# Designing a minibinder against TRAPPC2, one trial at a time

The target is trafficking protein particle complex subunit 2 (TRAPPC2), a part of the TRAPP complexes that help direct traffic between membranes in the cell.

Target sequence: MNSFFVMVGSDDTLLFENQVINNGKAASLASVGLSSGMDKADQKDVLTHFVLFSALDVVDEEMWRTQNMFLRKVDKFEEWEVSAFVTAGNIRFLILHDARNDDGIRTFFTRVYDLYMKMALNPFYKLNSPITSPSFAAKVRALADEHL

The starting point is a minibinder, a small helical protein with a long first helix, a second helix, a third helix and a short loop at the end. It is very rich in lysine and arginine, especially along the first half of helix 1.

Starting design: KKKKKKKKKRKKRRKKRRKRPRRIRRILRQLLKMVLKGKKDGDKKALKILREILDSFFKAAKERRAKADPDDKRYFDRALRQIRFLMELVKKQ

Predicted starting complex, target first:
């Protein structure tokens, strides 16, 4: 499963970003018919961010319809789907994915939430600031490799 | 319990917000499709027109954000980010 994962703060700040590639190939929305002549890395970042931030309006609307923190398939762009996880503190985890894996995505979100909570207990971490810890990024990558 | 309280809060806010976010979101996703099609087809004329439209929307969204109630500013901030993303896509031919 190819995926793009972000964590968005309660003030819409982008806290964390990670691309997950389960088959070892670089996944990019450029494969969905984006024009040539654009650097693939730049196209992927721009399009991914557009789709994920576009989904925030839907996530914010849908979170009031359920007690579940996990919001399955809240948005769709071509063959890609967006799933979300909304914490009690209104931190939004979003994943843009190209294959159905509701159980794996749910487990991934739950495990990342555990990591986030432990990191947020650090008195030097300011709420809604970007997460720059290499240890955090490595742990998220390991969780993605395991569950996605 | 919390779900019931969340539903009440959501109703009050959605009456005010419902029209703006959905209309803006639809327009921006349509513009994304047009940009992607123009780039796929190599249609430089369409991309030039789209760039002018995006410049106009960016200015309009900035002006509306400046006058928006504090609660509504975040929706314009999201729109401005999305317009900026589309402008980057159009620039990179």
């Amino acid at each position: 499963m190819n995926s793009f994962f972000v964590m968005v703060g309660s003030d819409d700040t982008l806290l964390f970003e990670n691309q997950v590639i389960n088959n070892g190939k670089a996944a990019s929305l450029a494969s969905v018919g984006l024009s040539s002549g654009m650097d693939k890395a730049d196209q992927k970042d721009v399009l991914t961010h557009f789709v994920l931030f576009s989904a925030l309006d839907v996530v914010d609307e849908e979170m009031w319809r359920t007690q579940n923190m996990f919001l399955r398939k809240v948005d769709k762009f071509e063959e890609w789907e967006v799933s979300a996880f909304v914490t009690a503190g209104n931190i939004r985890f979003l994943i843009l994915h190209d294959a159905r894996n509701d159980d794996g995505i749910r487990t991934f979100f739950t495990r990342v939430y555990d990591l986030y909570m432990k990191m947020a207990l650090n008195p030097f971490y300011k709420l809604n600031s970007p997460i720059t810890s290499p240890s955090f990024a490595a742990k998220v990558r390991a969780l993605a490799d395991e569950h996605l | 319990k919390k779900k019931k309280k969340k539903k009440k809060k959501r109703k009050k806010r959605r009456k005010k917000r419902r029209k703006r976010p959905r209309r803006i979101r639809r327009i921006l996703r349509q513009l994304l499709k047009m940009v992607l099609k123009g780039k796929k087809d190599g249609d430089k004329k369409a991309l030039k027109i789209l760039r002018e439209i995006l410049d106009s929307f960016f200015k309009a969204a900035k002006e509306r954000r400046a006058k928006a109630d504090p609660d509504d500013k975040r929706y314009f901030d999201r729109a401005l980010r999305q317009i900026r993303f589309l402008m980057e896509l159009v620039k990179k031919q």

How does it sit on the target? There is no clear answer yet: the model does not settle on one way of docking it, so no residue can be given a dependable partner. Everything below, structures and outcomes alike, is computed by a structure prediction model, and no experiment has checked it.

Each trial applies one or more mutations to the template, which is the best design so far. If the prediction improves, the mutated design becomes the new template; otherwise the template stays as it was.

## Trial 1: Lys7Gly, Arg10Glu, Leu32Tyr and Gln93Glu

Q: Do Lys7Gly, Arg10Glu, Leu32Tyr and Gln93Glu disrupt the binder's predicted association with the target?

A: Yes, the predicted association is disrupted, and the starting design remains the template. The first three mutations are in helix 1 and the last is in the end loop. Neither design has a dependable docked position, so there are no contacts to compare and nothing at the interface to explain the drop. The four changes also came together, so none can be singled out.

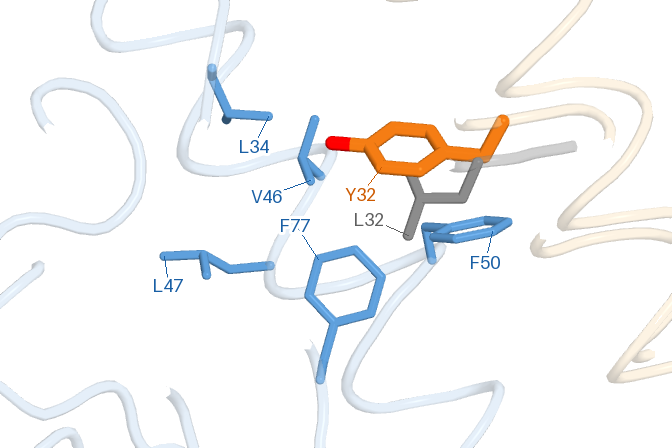
Close-up of Leu32Tyr, with the old side chain in gray, the new one in orange and the target's Leu34, Val46, Leu47, Phe50 and Phe77 in blue. Here and below, any dashes link polar atoms that lie close in one sampled model; the text follows the consensus of the predictions, so the two can differ.

## Trial 2: Lys33Tyr and Glu88Lys

Q: Do Lys33Tyr and Glu88Lys cost us anything in predicted binding to the target?

A: No, the design gains predicted binding and becomes the new template. A docked arrangement now emerges. In helix 1, the binder's Tyr33 lies against the target's Phe77 and hydrogen-bonds to its Glu78. Lys88, in helix 3, has no lasting contact. Tyrosine probably suits this spot because its aromatic ring can stack against phenylalanine while its hydroxyl reaches a polar neighbor, though the trial does not separate the two mutations.

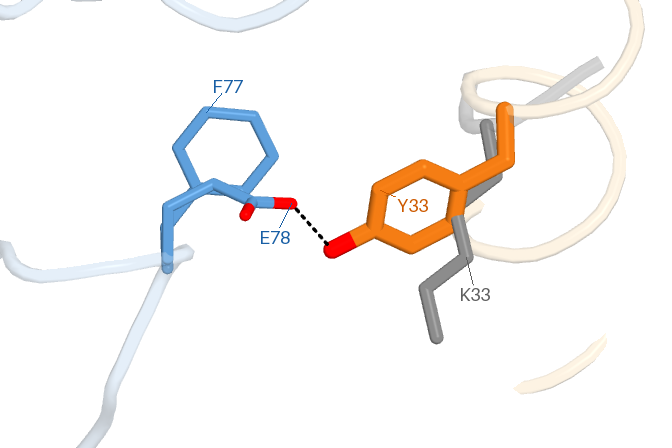
Close-up of Lys33Tyr beside the target's Phe77 and Glu78.

## Trial 3: Pro21Gln, Arg26Ala, Leu80Met and Gln82Asn

Q: If I introduce Pro21Gln, Arg26Ala, Leu80Met and Gln82Asn, does predicted binding go down?

A: No, it goes up by a large margin, and the design is carried forward. In helix 1, Pro21 had no lasting partner, while Gln21 rests against the target's Asp57. In helix 3, Asn82 keeps the contacts Gln82 had with the target's Phe50, Phe53 and Ser54. Positions 26 and 80 have no steady contact before or after. Elsewhere, the binder's Lys88 gains the target's Val46 and its Tyr75 gives up Asp57. Losing a proline, which fits poorly inside a helix, may have helped, but with four mutations at once that is only a possibility.

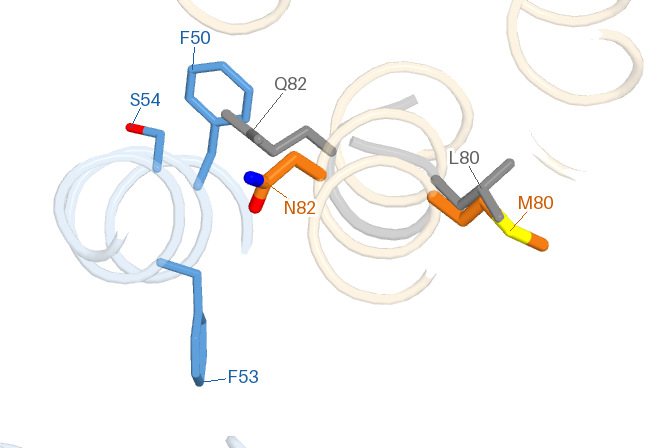
Close-up of Gln82Asn and Leu80Met near the target's Phe50, Phe53 and Ser54.

## Trial 4: Arg18Val

Q: True or false: Arg18Val would cost the binder some of its predicted binding to the target.

A: False; it gains predicted binding, and Val18 joins the template. Arg18, in helix 1, only grazed the target's Glu61 and Trp64. Val18 sits more firmly against Glu61, and the binder's Lys92 also picks up contact with the target's Gln43. An arginine facing a glutamate looks ideal on paper, but here no salt bridge had formed, so the smaller, uncharged valine probably gives up little and fits more closely.

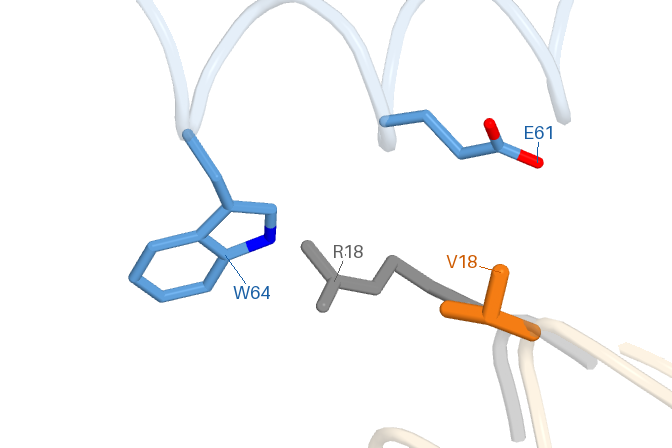
Close-up of Arg18Val beside the target's Glu61 and Trp64.

## Trial 5: Lys3Met, Ala60Glu, Arg81Asn and Gln93Asn

Q: Do Lys3Met, Ala60Glu, Arg81Asn and Gln93Asn disrupt the binder's predicted association with the target?

A: No, the predicted association is essentially unaffected, and the template stays. The clearest change is in helix 3. Arg81 hydrogen-bonded through its side chain to the backbone of the target's Asp12 and lay against Phe53; the shorter Asn81 only brushes Phe53. In the loop, residue 93 loses a faint touch on the target's Met38. Positions 3 and 60 have no steady contact either way. Binder residues Asn82 and Lys92 also lose contacts, with the target's Ser54 and Gln43, while Leu36 gains Val32. The losses outweigh the gains, so the contacts do not explain why the prediction holds.

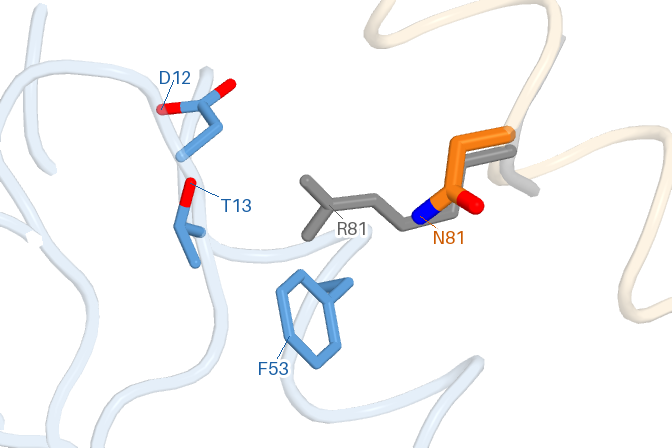
Close-up of Arg81Asn near the target's Asp12, Thr13 and Phe53.

## Trial 6: Lys92Leu

Q: Does Lys92Leu cost us anything in predicted binding to the target?

A: No, it gains predicted binding, and Leu92 enters the template. In the end loop, Lys92 made a salt bridge with the target's Asp42 and rested on Gln43. Leu92 gives up the charge pair but packs against Asp39, Asp42 and Gln43. The binder's Arg25 also forms a salt bridge with the target's Glu61. The likely reason is that a compact, greasy side chain covers this surface better than a flexible charged one, enough to repay the lost salt bridge.

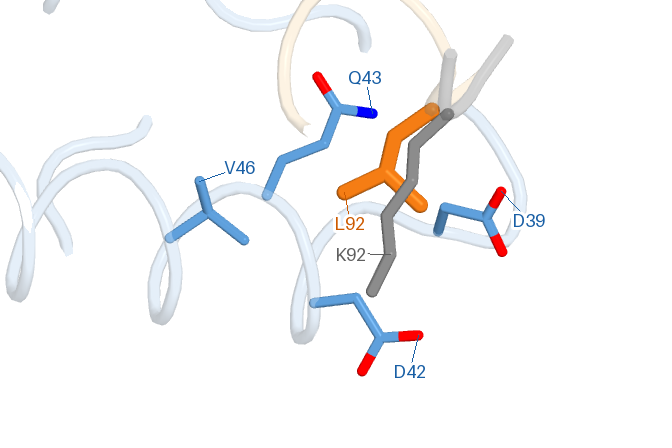
Close-up of Lys92Leu beside the target's Asp39, Asp42, Gln43 and Val46.

## Trial 7: Arg74Lys

Q: If I introduce Arg74Lys, does predicted binding go down?

A: No, it holds about steady, and the template keeps Arg74. At this helix 3 position, arginine hydrogen-bonds to the backbone of the target's Ser10 and forms a salt bridge with Asp12, though it also sits near the like-charged Arg92. Lys74 keeps the hydrogen bond and lies against Asp11 and Asp12. Meanwhile the binder's Arg25 trades the target's Glu61 for Asp75. Lysine carries the same positive charge, which probably explains why so little changes.

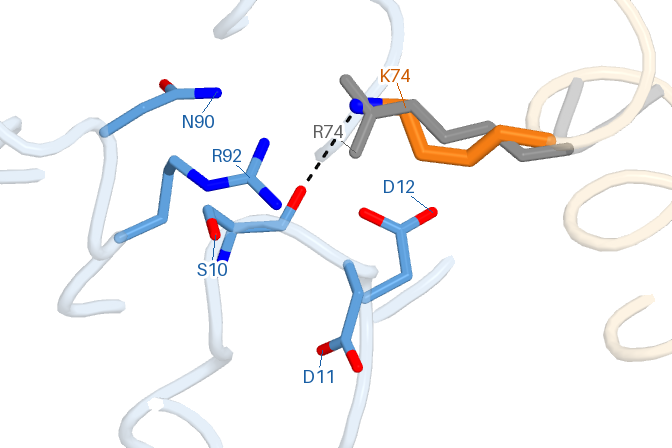
Close-up of Arg74Lys near the target's Ser10, Asp11, Asp12, Asn90 and Arg92.

## Trial 8: Gln21Glu

Q: True or false: Gln21Glu would cost the binder some of its predicted binding to the target.

A: True, predicted binding is lost, and Gln21 stays in the template. This helix 1 glutamine hydrogen-bonds to the target's Asp57 and packs against it. Glu21 is nearly the same size but negatively charged, and both contacts give way to two like charges close together. Since this is the only mutation, repulsion from Asp57 is a natural explanation.

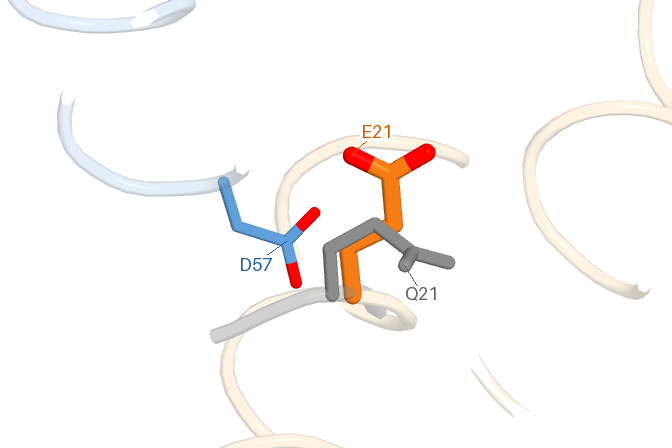
Close-up of Gln21Glu beside the target's Asp57.

## Trial 9: Ile27Lys and Gln93Asn

Q: Do Ile27Lys and Gln93Asn disrupt the binder's predicted association with the target?

A: No, the predicted association is about the same, and the template is unchanged. Residue 27, in helix 1, has no steady contact as isoleucine or as lysine. In the loop, the backbone of Gln93 hydrogen-bonds to the target's Ser35, Asp39 and Gln43, while Asn93 merely skims Asp39. Losing those bonds makes no clear difference to the prediction, which suggests that the design does not lean heavily on them.

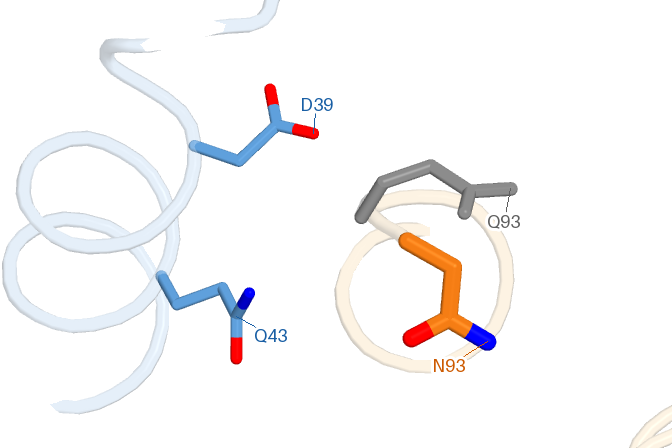
Close-up of Gln93Asn near the target's Asp39 and Gln43.

## Trial 10: Arg74Glu

Q: Does Arg74Glu cost us anything in predicted binding to the target?

A: Yes, a large share of predicted binding is lost, and the template keeps Arg74. Glu74 holds neither the hydrogen bond to the backbone of the target's Ser10 nor the salt bridge with Asp12, and finds no steady partner of its own. The binder's Gln21 also loses Asp57, and Arg25 again moves from the target's Glu61 to Asp75. The probable cause is charge: lysine was tolerated here, but glutamate brings a negative charge to a stretch that already holds Asp11 and Asp12.

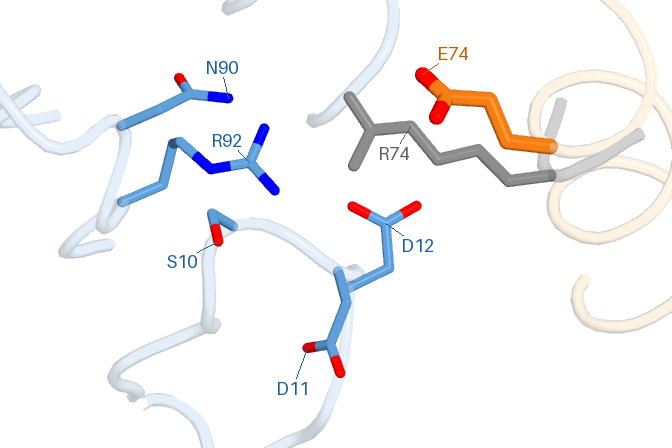
Close-up of Arg74Glu near the target's Ser10, Asp11, Asp12, Asn90 and Arg92.

## Trial 11: Leu28Val, Arg29Gln, Tyr33Trp and Leu92Met

Q: If I introduce Leu28Val, Arg29Gln, Tyr33Trp and Leu92Met, does predicted binding go down?

A: Yes, it drops sharply, and the template stays. The mutated design no longer docks in any dependable way, so only the old contacts can be described. In helix 1, Leu28 packs on the target's Phe50, Tyr33 on Phe77, and Arg29 on Phe77 too, while also forming a salt bridge with Asp75 and a hydrogen bond to the backbone of Lys76. In the loop, Leu92 covers Asp39, Asp42 and Gln43. Neutral Gln29 cannot replace the salt bridge, which may contribute, but the four changes cannot be untangled.

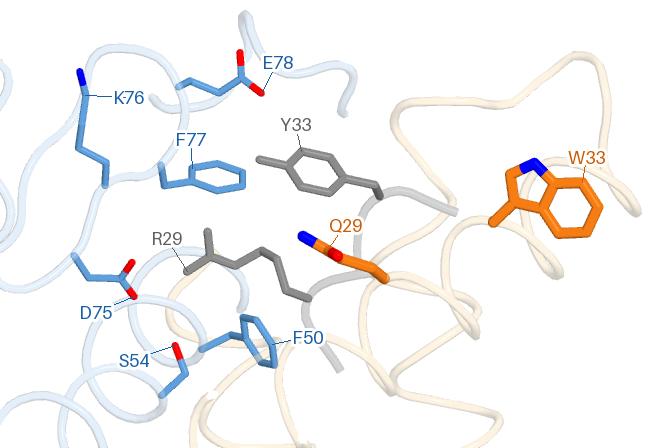
Close-up of Arg29Gln and Tyr33Trp, with the mutated design laid onto the earlier design's pose, near the target's Phe50, Ser54, Asp75, Lys76, Phe77 and Glu78.

## Trial 12: Arg14Met, Leu36Ile, Asn82Pro and Phe85Asp

Q: True or false: Arg14Met, Leu36Ile, Asn82Pro and Phe85Asp would cost the binder some of its predicted binding to the target.

A: True, and the predicted loss is large, so the template stays. In helix 3, Phe85 packs among the target's Val46, His49, Phe50 and Phe53. Asp85 touches only Val46 and Phe50, with a hydrogen bond to Phe50's backbone. Pro82 keeps Phe50 but loses Ser54. In helix 1, Met14 loses Trp64, Ile36 swaps Leu34 for Val32, and the binder's Arg22 and Arg25 both let go of Glu61. A charged aspartate in a greasy setting is a likely contributor, though not an isolated one.

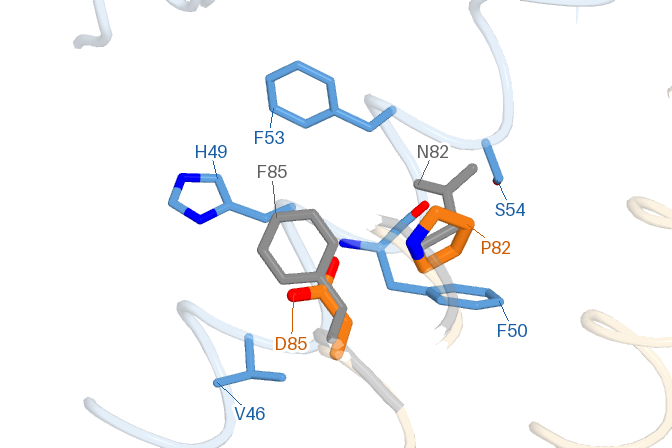
Close-up of Phe85Asp and Asn82Pro near the target's Val46, His49, Phe50, Phe53 and Ser54.

## Trial 13: Leu32Val

Q: Does Leu32Val disrupt the binder's predicted association with the target?

A: No, the predicted association is about the same, and Leu32 stays in the template. This helix 1 leucine packs on the target's Leu47, Phe50 and Phe77; the smaller valine keeps the two phenylalanines and loses Leu47. The binder's Gln21 drops its hydrogen bond to Asp57, while Arg25 leaves Glu61 for Asp75 and the backbone of Ser54. Valine is still greasy, which probably preserves what matters most here.

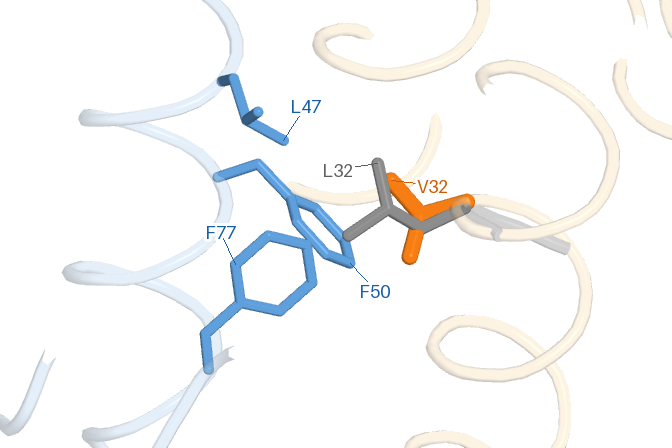
Close-up of Leu32Val beside the target's Leu47, Phe50 and Phe77.

## Trial 14: Lys9Ala, Arg74Ile, Asp77Ser and Gln93Asn

Q: Do Lys9Ala, Arg74Ile, Asp77Ser and Gln93Asn cost us anything in predicted binding to the target?

A: No, the design gains predicted binding, and all four mutations enter the template. Ile74 gives up Arg74's polar contacts with the target's Ser10 and Asp12 and packs on Asp11 and Asp12 instead. Asn93 keeps a backbone hydrogen bond to Gln43 only. Residues 9 and 77 have no steady contact before or after, and the binder's Arg22 and Arg25 lose their contacts with Glu61. One possible benefit is that isoleucine removes a positive charge from beside the target's Arg92, but the gain belongs to the set of four.

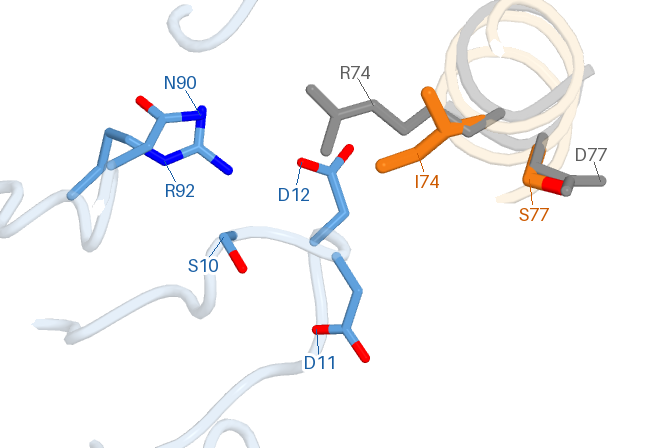
Close-up of Arg74Ile and Asp77Ser near the target's Ser10, Asp11, Asp12, Asn90 and Arg92.

## Trial 15: Leu28Ile, Arg78Phe, Phe85Leu and Leu89Tyr

Q: If I introduce Leu28Ile, Arg78Phe, Phe85Leu and Leu89Tyr, does predicted binding go down?

A: Yes, it falls a long way, the docked position becomes uncertain, and the template stays. In the template, the binder's Arg78 forms salt bridges with the target's Asp12, Asp57 and Asp60 and packs on Leu56. Leu28 meets Phe50, Phe85 sits among Val46, His49, Phe50 and Phe53, and Leu89 covers Gln43 and Val46. Phenylalanine at 78 has no charge to offer three aspartates, a plausible part of the loss, but the other changes hit the interface too.

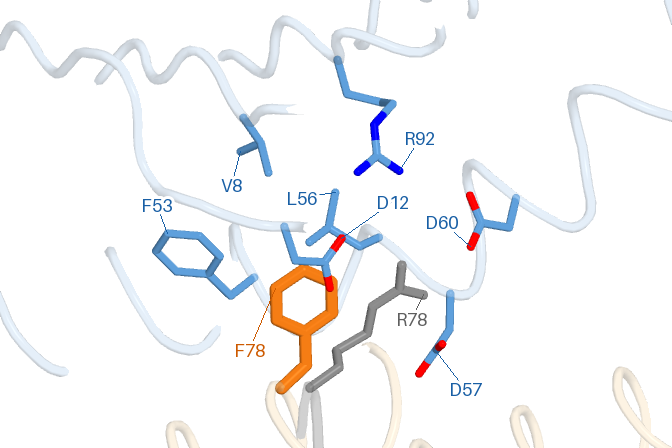
Close-up of Arg78Phe, with the mutated design laid onto the earlier design's pose, near the target's Val8, Asp12, Phe53, Leu56, Asp57, Asp60 and Arg92.

## Trial 16: Arg25Tyr, Leu28Val, Leu36His and Tyr75Arg

Q: True or false: Arg25Tyr, Leu28Val, Leu36His and Tyr75Arg would cost the binder some of its predicted binding to the target.

A: True, much of the predicted binding is lost, and the template stays. Yet Tyr25 keeps the target's Val58 and adds Asp57 and a hydrogen bond to Asp75, and Val28 still packs on Phe50. The losses look small: His36 trades a light touch on Phe77 for one on Glu78, Arg75 loses Tyr75's faint contact with Asp57 and Asp60, and the binder's Leu32 releases Leu47. These contacts do not account for so large a drop.

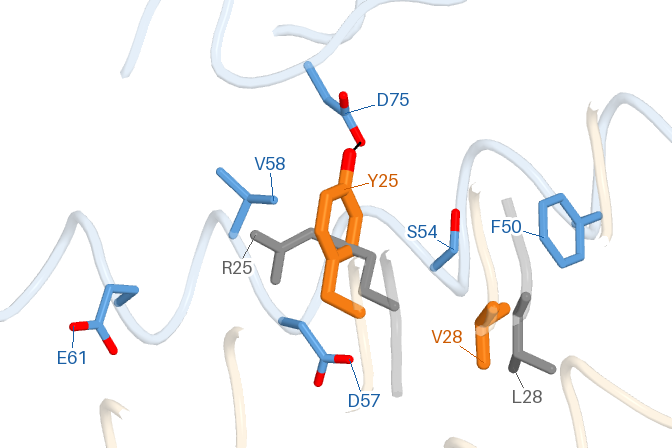
Close-up of Arg25Tyr and Leu28Val near the target's Phe50, Ser54, Asp57, Val58, Glu61 and Asp75.

## Trial 17: Tyr75Asp, Leu86Met, Leu89Lys and Leu92Phe

Q: Do Tyr75Asp, Leu86Met, Leu89Lys and Leu92Phe disrupt the binder's predicted association with the target?

A: Yes, the predicted association is badly disrupted, with no dependable docking left, and the template stays. Before the change, Leu86 packs on the target's Phe50, Leu89 on Gln43 and Val46, and Leu92 on Asp42 and Gln43, while Tyr75 just touches Asp57 and Asp60. Lys89 puts a charge where a greasy side chain had been packing, which may hurt, but the trial cannot say how much.

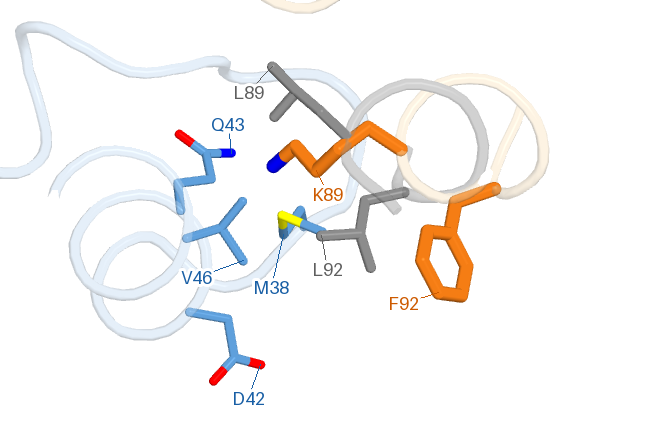
Close-up of Leu89Lys and Leu92Phe near the target's Met38, Asp42, Gln43 and Val46.

## Trial 18: Arg81His

Q: Does Arg81His cost us anything in predicted binding to the target?

A: No clear cost; predicted binding holds about level, and the template keeps Arg81. His81 still packs on the target's Phe53 but loses the hydrogen bond to Asp12's backbone, and the neighboring Asn82 loses Ser54. As with asparagine in trial 5, the prediction survives without that hydrogen bond, so it is probably not critical.

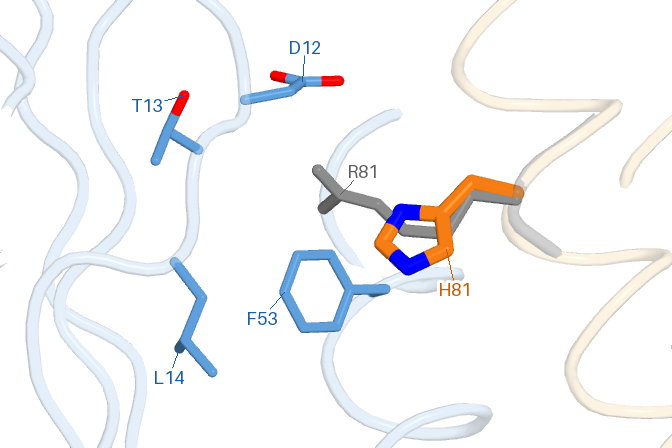
Close-up of Arg81His near the target's Asp12, Thr13, Leu14 and Phe53.

## The final design

The best design overall is the one from trial 14. It is predicted to be far better than the starting design, and its docked position is now modelled with confidence.

Final design: KKKKKKKKARKKRRKKRVKRQRRIRAILRQLLYMVLKGKKDGDKKALKILREILDSFFKAAKERRAKADPDDKIYFSRAMRNIRFLMKLVKLN

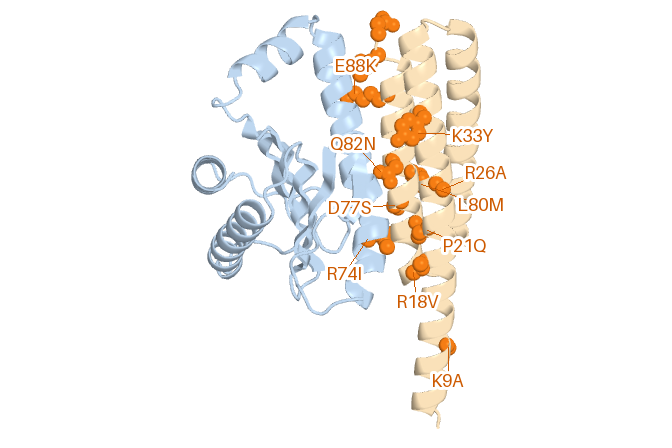
The whole final complex, with the target in pale blue, the binder in pale orange and the side chains that differ from the start shown as orange spheres.

## What this target wants from a binder

The predictions favor a greasy core ringed by well-placed charge. At the core, the binder's Leu28, Leu32, Phe85, Leu86 and Leu89 gather around the target's Val46, Leu47, His49, Phe50 and Phe53. These positions call for nonpolar side chains. Valine is tolerated at 32; changes at 28, 85, 86 and 89 appear only in sets that lost heavily, so the whole group is best left alone, with particular caution about placing a charge at 85 or 89.

Around the core, the target is rich in acids. The predictions favor keeping arginine at 78, facing Asp12, Asp57 and Asp60, and at 29, facing Asp75, though neither was tested alone. Position 21 wants a neutral polar side chain beside Asp57, and glutamate there is the clearest thing to avoid, along with glutamate at 74. Lysine does about as well as arginine at 74, and isoleucine was part of a set that improved.

Positive charge is not the answer everywhere, however. Valine at 18 and leucine at 92 are each predicted to beat the basic residue they replaced. Tyrosine at 33 suits Phe77, although it arrived with another mutation. Positions 81 and 93 look forgiving, so they are reasonable places to make changes for other reasons.